Scientist: The target is an ArsR family transcriptional regulator from an Acidobacteriota bacterium: MAERMIEDVRHEAERGTLLFCLILRKLEWMPFTELRKQMARQGYPMGDAQLQFHLNYLSQGGYVETDTLRSGRVLVEMKRVRATKRAVDLHDGRIPSDPGVAF

The starting nanobody, numbered sequentially, is: QVQLVESGGGLVQAGGSLTLSCVASGRTFGIGTMGWFRQAPGKEREFVAAISSVLDRTNYADSVKGRFTISRDDAKNTVYLQMNSLKPEETAVYYCAATSTFRPPRRPEEYSYWGQGTQVTVSS

Colleague: Every structure, gain, loss and neutral effect here is a computed estimate, not a measurement.

Scientist: The first step puts serine in place of Phe29 and phenylalanine in place of Ile31, in the binder's CDR1. Phe29 rests against target Phe20, Cys21, Leu24 and Gln42, while Ile31 grazes Phe20 and Leu24. What happens?

Colleague: The predicted effect is neutral, so the starting design remains the current lead. Neither new residue holds a steady target contact, which suggests that Phe29's packing is dispensable.

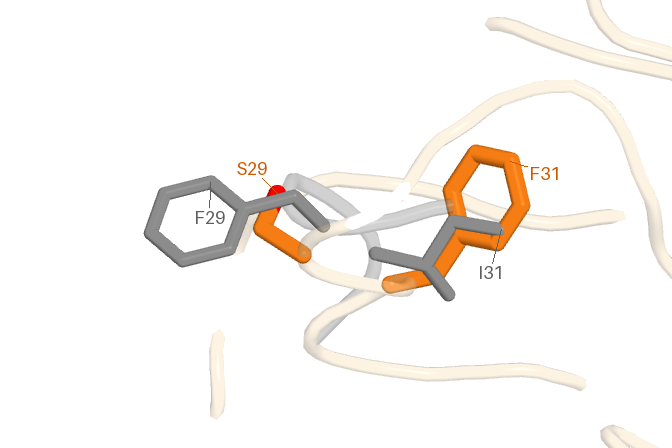
Serine replacing Phe29 and phenylalanine replacing Ile31, with old side chains gray, new ones orange, and no target residue (blue in other close-ups) near enough to draw. These views use one predicted model apiece and draw its polar contacts as dashes; some don't hold up in repeat predictions, and the text doesn't count them.

Scientist: What about glycine in place of Phe102, in CDR3? That ring contacts target Phe20, Ile23, Leu24, Val88 and His91, and its backbone hydrogen-bonds to Asp92.

Colleague: The calculation disfavors it and finds no reliable binding pose. Removing the side chain probably leaves this largely hydrophobic patch between helices unfilled.

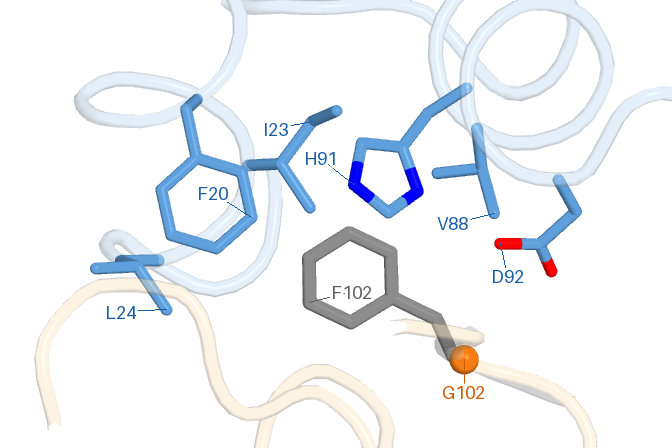
Glycine replacing Phe102, overlaid on the earlier pose near target Phe20, Ile23, Leu24 and Val88.

Scientist: And tyrosine in place of Arg103? This CDR3 arginine makes a backbone hydrogen bond to target Asp92 and lies against the similarly charged Arg94.

Colleague: The modelled interface improves, and this becomes the current lead. Tyr103 keeps the backbone bond, packs against target Val88, Asp92 and Arg94, and hydrogen-bonds to Lys85 and Asp89. It likely relieves charge repulsion while supplying a ring for packing and a hydroxyl for polar partners.

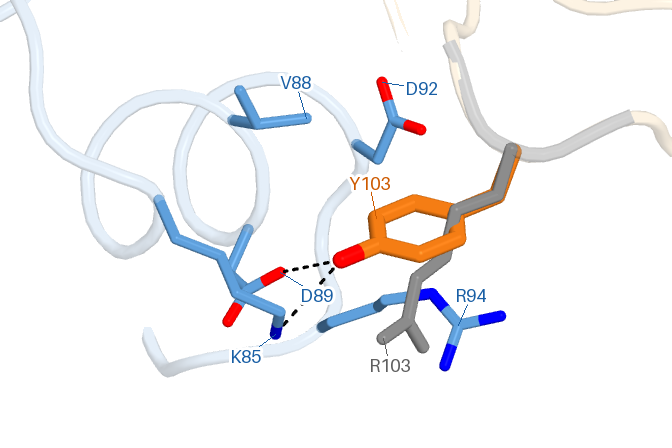
Tyrosine replacing Arg103, near target Lys85, Val88, Asp89, Asp92 and Arg94.

Scientist: Suppose we put isoleucine in place of Leu55, a CDR2 residue touching target Val88, and phenylalanine in place of Tyr103, which bonds to target Lys85 and Asp89.

Colleague: That brings a large predicted loss, with no dependable pose. The missing hydroxyl or isoleucine's different branching could be responsible; this step cannot separate them.

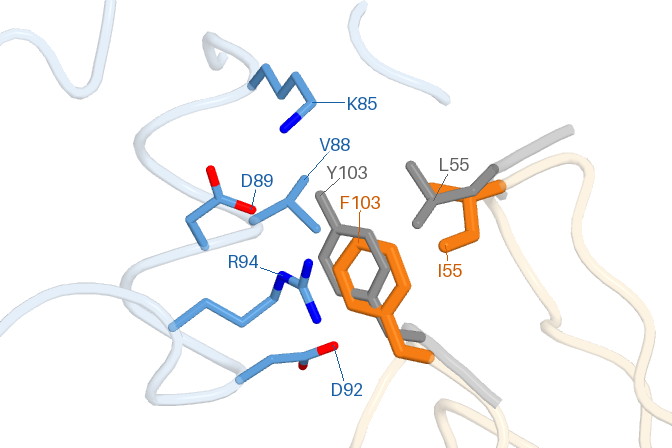
Isoleucine replacing Leu55 and phenylalanine replacing Tyr103, with target Lys85, Val88 and Asp89.

Scientist: What if proline goes in place of Leu55, beside target Val88, again with phenylalanine in place of the hydrogen-bonding Tyr103?

Colleague: The modelled interface deteriorates sharply. Pro55 touches target Lys26 instead of Val88, and binder Val54 leaves target Ile23 and Leu24. Phe103 retains target Asp92 and Arg94 but loses Lys85, Val88 and Asp89. Both loops seem disturbed, and either mutation could contribute.

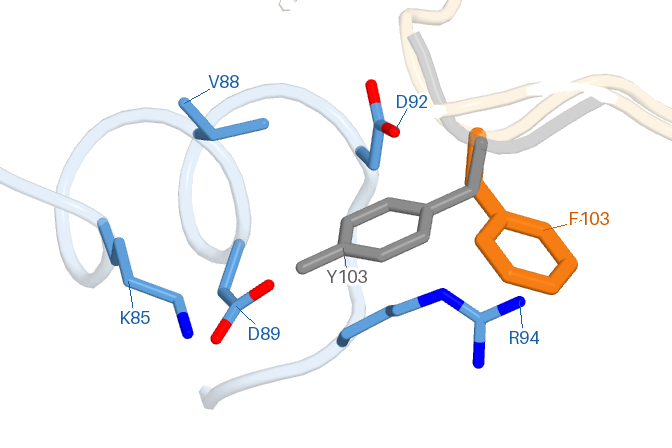
Phenylalanine replacing Tyr103, near target Lys85, Asp89, Asp92 and Arg94.

Scientist: How does lysine in place of Tyr103 fare alone? The tyrosine reaches target Lys85, Val88, Asp89, Asp92 and Arg94.

Colleague: It is strongly disfavored by the calculation, and no pose can be trusted. Lysine lacks the ring and presumably brings unwelcome positive charge near target Lys85 and Arg94.

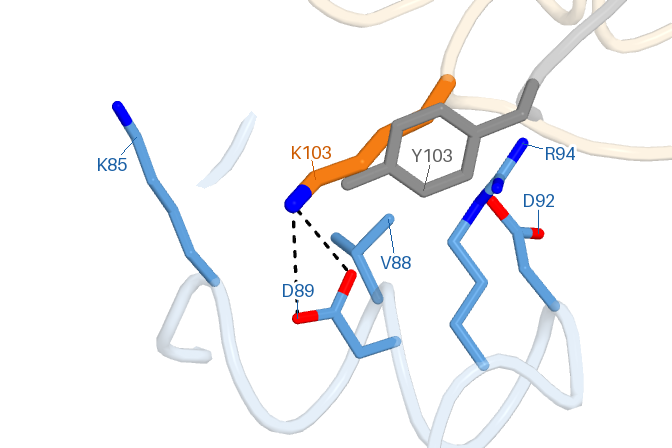
Lysine replacing Tyr103, with target Lys85, Asp89 and Arg94.

Scientist: Consider asparagine in place of Phe102, which sits against target Phe20, Ile23, Leu24, Val88, His91 and Asp92.

Colleague: The predicted effect is strongly negative, and the binder's placement becomes uncertain. A small polar amide is probably a poor match for so many nonpolar neighbors.

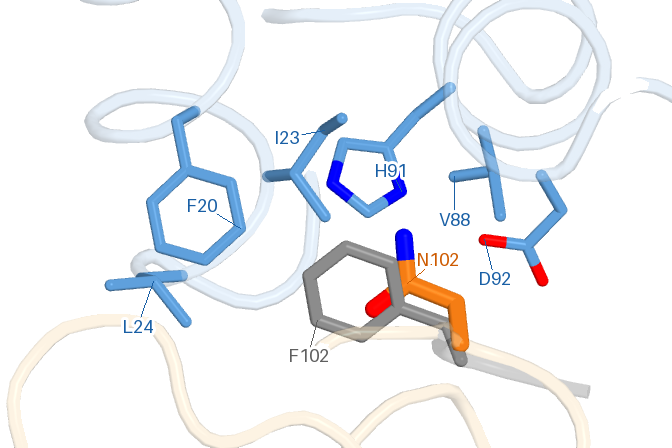
Asparagine replacing Phe102, overlaid on the earlier pose near target Phe20, Leu24 and His91.

Scientist: Take leucine in place of Phe102, on that hydrophobic patch, with arginine in place of Tyr103, beside target Asp89 and Arg94.

Colleague: Together they are predicted to impair binding severely, leaving no credible pose. Arginine already ranks below tyrosine here, so leucine's share is unclear.

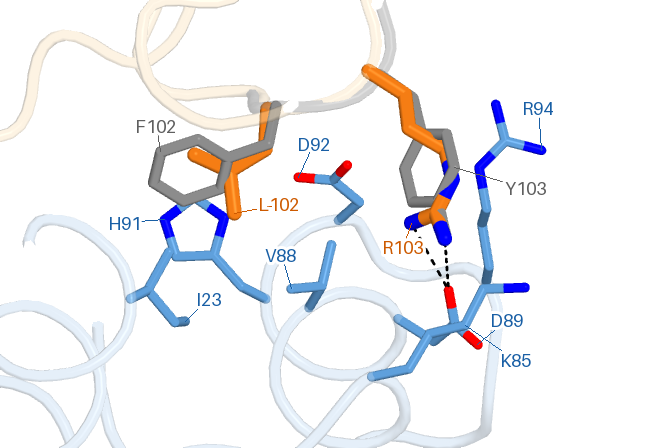
Leucine replacing Phe102 and arginine replacing Tyr103, with target Ile23, Val88, Asp89 and Arg94.

Scientist: Back in CDR1, what about threonine in place of Phe29, which contacts target Phe20, Cys21, Leu24 and Gln42?

Colleague: That is a predicted gain, and Thr29 joins Tyr103 in the current lead. Threonine only brushes target Phe20, while binder Tyr103 gains packing against target Asp89. A smaller residue may let CDR3 settle better, but the earlier serine pair was neutral, and the contacts don't fully explain the gain.

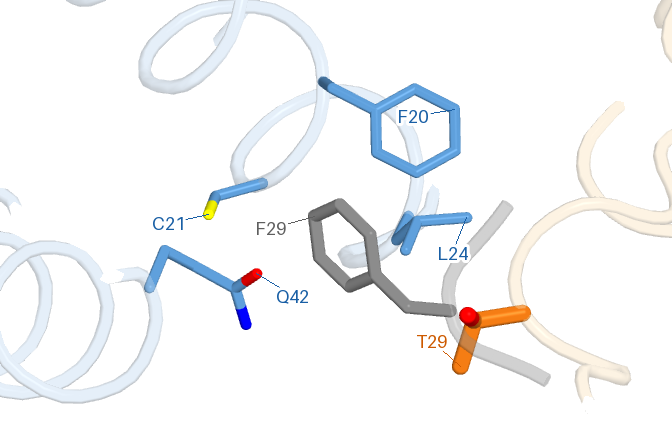
Threonine replacing Phe29, near target Phe20, Cys21, Leu24 and Gln42.

Scientist: And isoleucine in place of Phe102, whose ring spans target Phe20, Ile23, Leu24, Val88 and His91?

Colleague: The modelled interface deteriorates. Ile102 packs against target Ile23, Val88 and Asp92 and keeps the backbone bond, but loses Phe20, Leu24 and His91. Being hydrophobic is apparently not enough without the ring's reach.

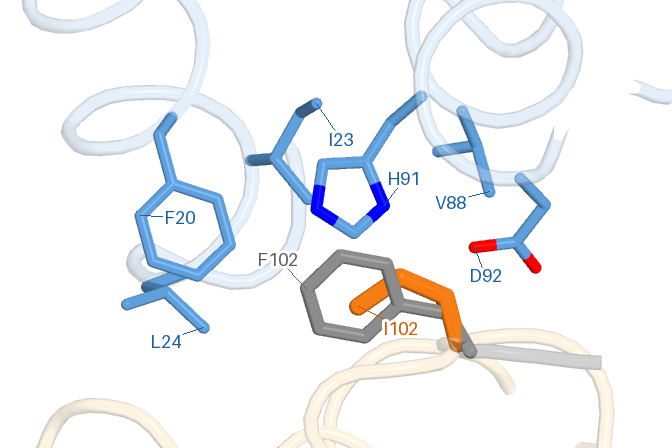
Isoleucine replacing Phe102, with target Phe20, Ile23, Leu24, Val88 and His91.

Scientist: How about tryptophan in place of Phe102 on the same patch, plus glutamine in place of Ser100, a CDR3 residue that skims target His91?

Colleague: The calculation heavily disfavors the pair and settles on no convincing pose. Both side chains grow, so crowding is plausible, though neither is tested alone.

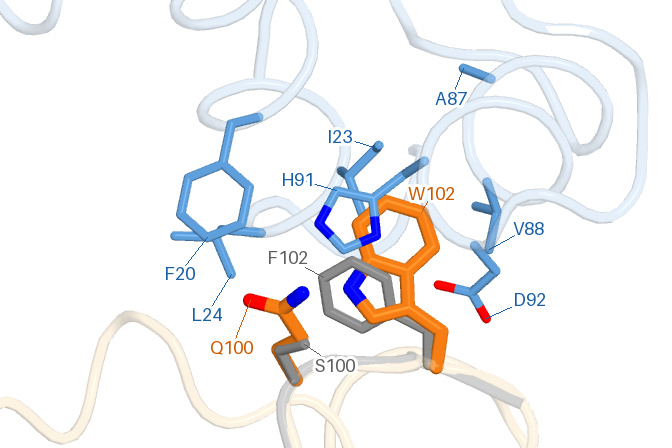
Glutamine replacing Ser100 and tryptophan replacing Phe102, overlaid on the earlier pose near target Phe20, Val88 and His91.

Scientist: Next come alanine in place of Gly30, in CDR1, and glutamate in place of Arg57, in CDR2. Neither old residue touches the target consistently.

Colleague: The pair is predicted to improve binding, and both enter the current lead. Glu57 forms a salt bridge with target Lys85, while Ala30 makes no lasting contact. Charge complementarity is a plausible reason, although alanine could also help by stiffening its loop.

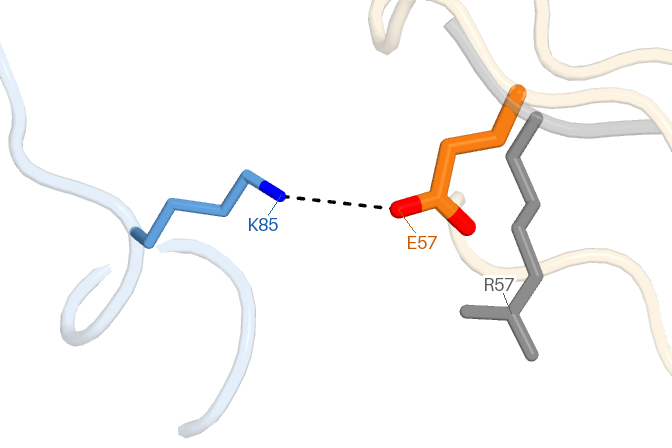
Glutamate replacing Arg57, beside target Lys85.

Scientist: What does phenylalanine in place of Tyr103 do by itself? The tyrosine now packs against target Val88, Asp89, Asp92 and Arg94, hydrogen-bonding to Asp89 and, through its backbone, Asp92.

Colleague: It causes a large predicted loss. Phe103 touches target Lys85, Val88 and Arg94 and keeps the backbone bond, but the Asp89 bond disappears, as does binder Glu57's salt bridge. Only the hydroxyl is removed, so it appears important, and its absence may account for much of the loss in the earlier Leu55 pairs.

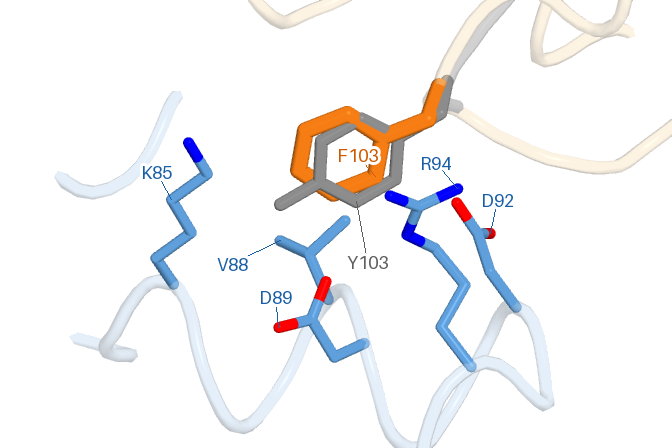
Phenylalanine replacing Tyr103, with target Lys85, Val88, Asp89 and Arg94.

Scientist: On this lead, what about leucine in place of Phe102 and arginine in place of Tyr103? The old rings cover the hydrophobic patch and the surface around target Asp89, respectively.

Colleague: The predicted effect is again strongly negative. Leu102 keeps target Ile23, Val88 and His91 but misses Phe20 and Leu24. Arg103 forms a salt bridge with target Asp89, yet sits near positive Lys85. Binder Glu57 and Asp74 lose their bridges to target Lys85 and Lys26, though binder Asp56 picks up Lys26. The new charge pairs apparently cannot offset what is lost.

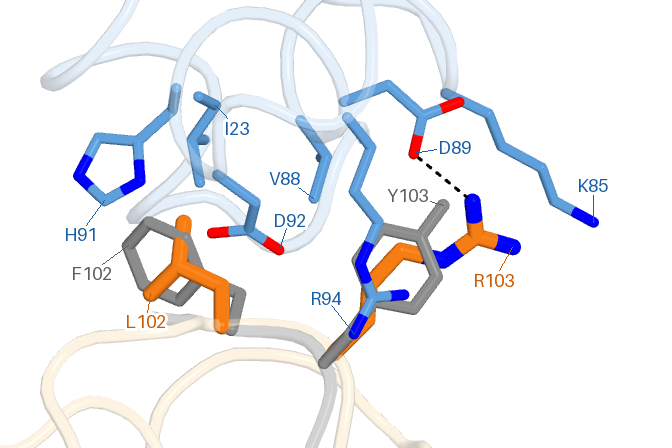
Leucine replacing Phe102 and arginine replacing Tyr103, near target Ile23, Lys85, Asp89 and His91.

Scientist: Then phenylalanine in place of Leu55, which leans on target Val88?

Colleague: The modelled interface deteriorates substantially. Phe55 keeps target Val88 and adds Leu27, but binder Glu57 loses its salt bridge and Tyr103 its packing against target Asp89. The bulkier ring may push neighboring contacts out of position.

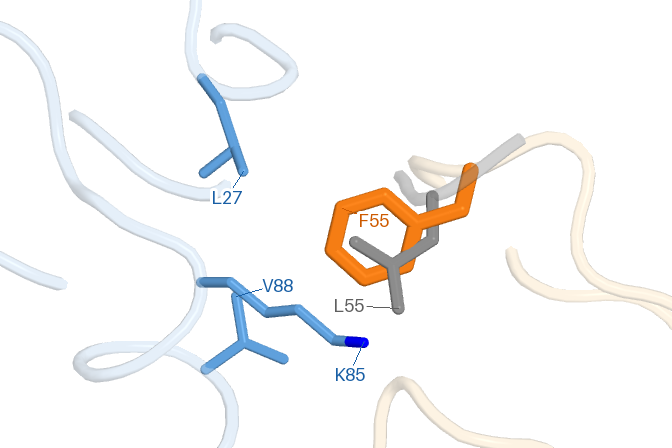
Phenylalanine replacing Leu55, with target Leu27, Lys85 and Val88.

Scientist: What about arginine in place of Ser100, which grazes target His91, and glutamine in place of Thr101, which rests on target Asp92?

Colleague: That combination is strongly disfavored by the calculation. Arg100 packs against and hydrogen-bonds to target His91, and Gln101 retains Asp92. However, binder Val54 loses target Ile23, Glu57 loses its bridge, and Tyr103 loses its bond to target Asp89. One or both longer side chains may shift the binder.

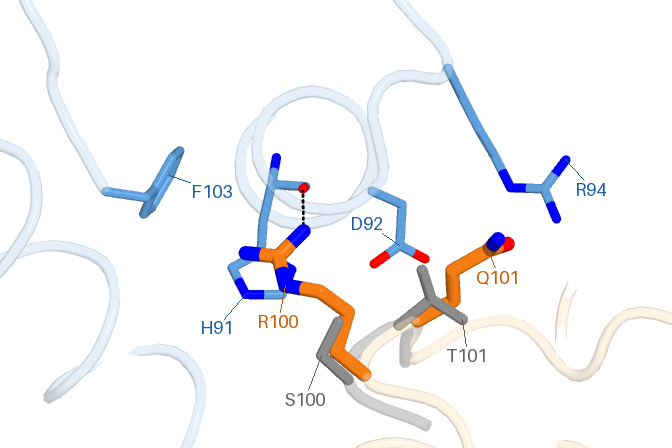
Arginine replacing Ser100 and glutamine replacing Thr101, near target His91, Asp92 and Arg94.

Scientist: Suppose isoleucine goes in place of Phe102, on the hydrophobic patch, and lysine in place of Tyr103, the partner of target Asp89.

Colleague: They are predicted to impair binding greatly. Ile102 packs only against target Val88 and His91. Lys103 forms a salt bridge with target Asp89, but those from binder Glu57 and Asp74 vanish. Each mutation was disfavored alone on an earlier lead, so both probably contribute.

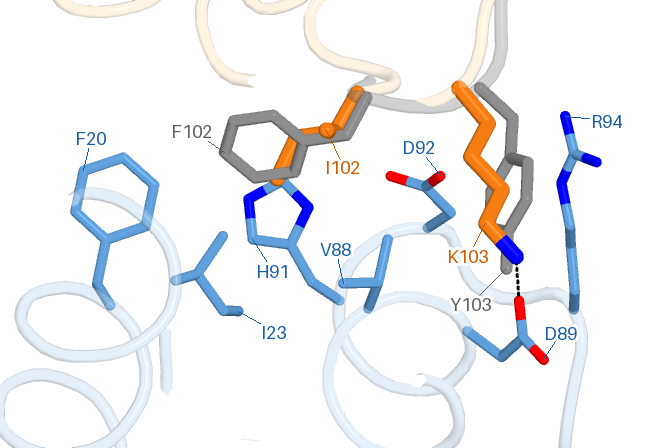
Isoleucine replacing Phe102 and lysine replacing Tyr103, with target Phe20, Val88, Asp89 and His91.

Scientist: And isoleucine in place of Phe102 alone on this lead, where the ring still meets target Phe20, Ile23, Leu24, Val88 and His91?

Colleague: The predicted loss is large. Ile102 contacts target Ile23, Val88 and Asp92, while binder Leu55 leaves target Val88 and Glu57 leaves Lys85. The phenylalanine seems to help position CDR2 as well.

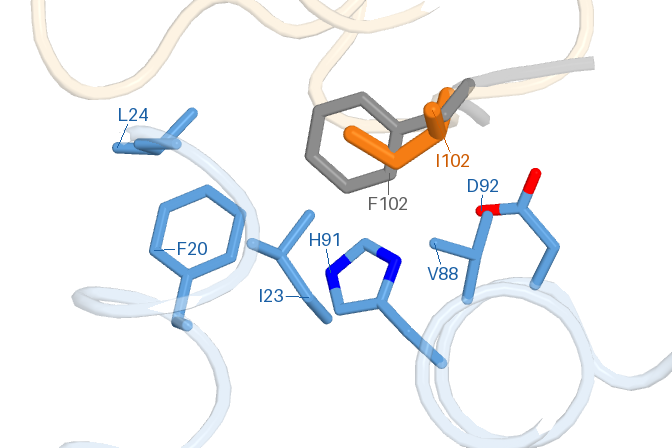
Isoleucine replacing Phe102, near target Phe20, Ile23, Leu24, Val88 and His91.

Scientist: Which design comes out best overall?

Colleague: The one carrying Thr29, Ala30, Glu57 and Tyr103. The calculation favors it strongly over the start and models its interface with confidence: QVQLVESGGGLVQAGGSLTLSCVASGRTTAIGTMGWFRQAPGKEREFVAAISSVLDETNYADSVKGRFTISRDDAKNTVYLQMNSLKPEETAVYYCAATSTFYPPRRPEEYSYWGQGTQVTVSS

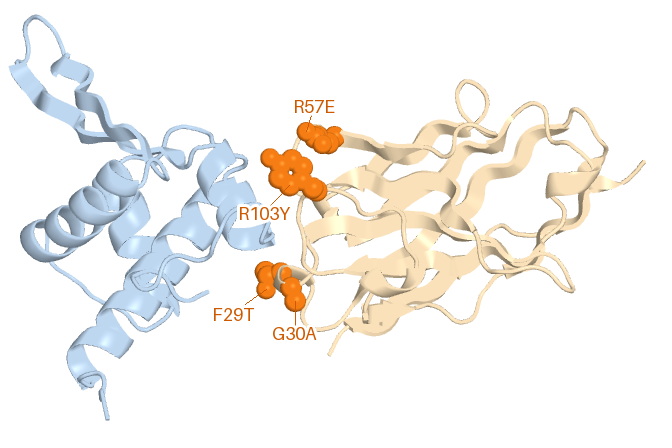
The final complex, with the target pale blue, the binder pale orange and changed side chains as orange spheres.

Scientist: So what does this target want from a binder?

Colleague: The predictions favor two neighboring aromatic residues in CDR3, both with backbone bonds to target Asp92. Phenylalanine at binder position 102 covers target Phe20, Ile23, Leu24, Val88 and His91. Tyrosine at 103 packs against target Val88 and Arg94 and hydrogen-bonds to Asp89.

Around them, the favored design sets hydrophobic Val54 and Leu55 against target Ile23, Leu24 and Val88, and acidic Glu57 and framework Asp74 opposite target Lys85 and Lys26. At binder position 29, threonine is preferred to phenylalanine.

The predictions argue against smaller or polar residues at binder position 102, positive charge or a missing hydroxyl at 103, phenylalanine at 55, and enlarging 100 and 101 together. They also warn against gaining a local contact at the expense of those already holding the interface.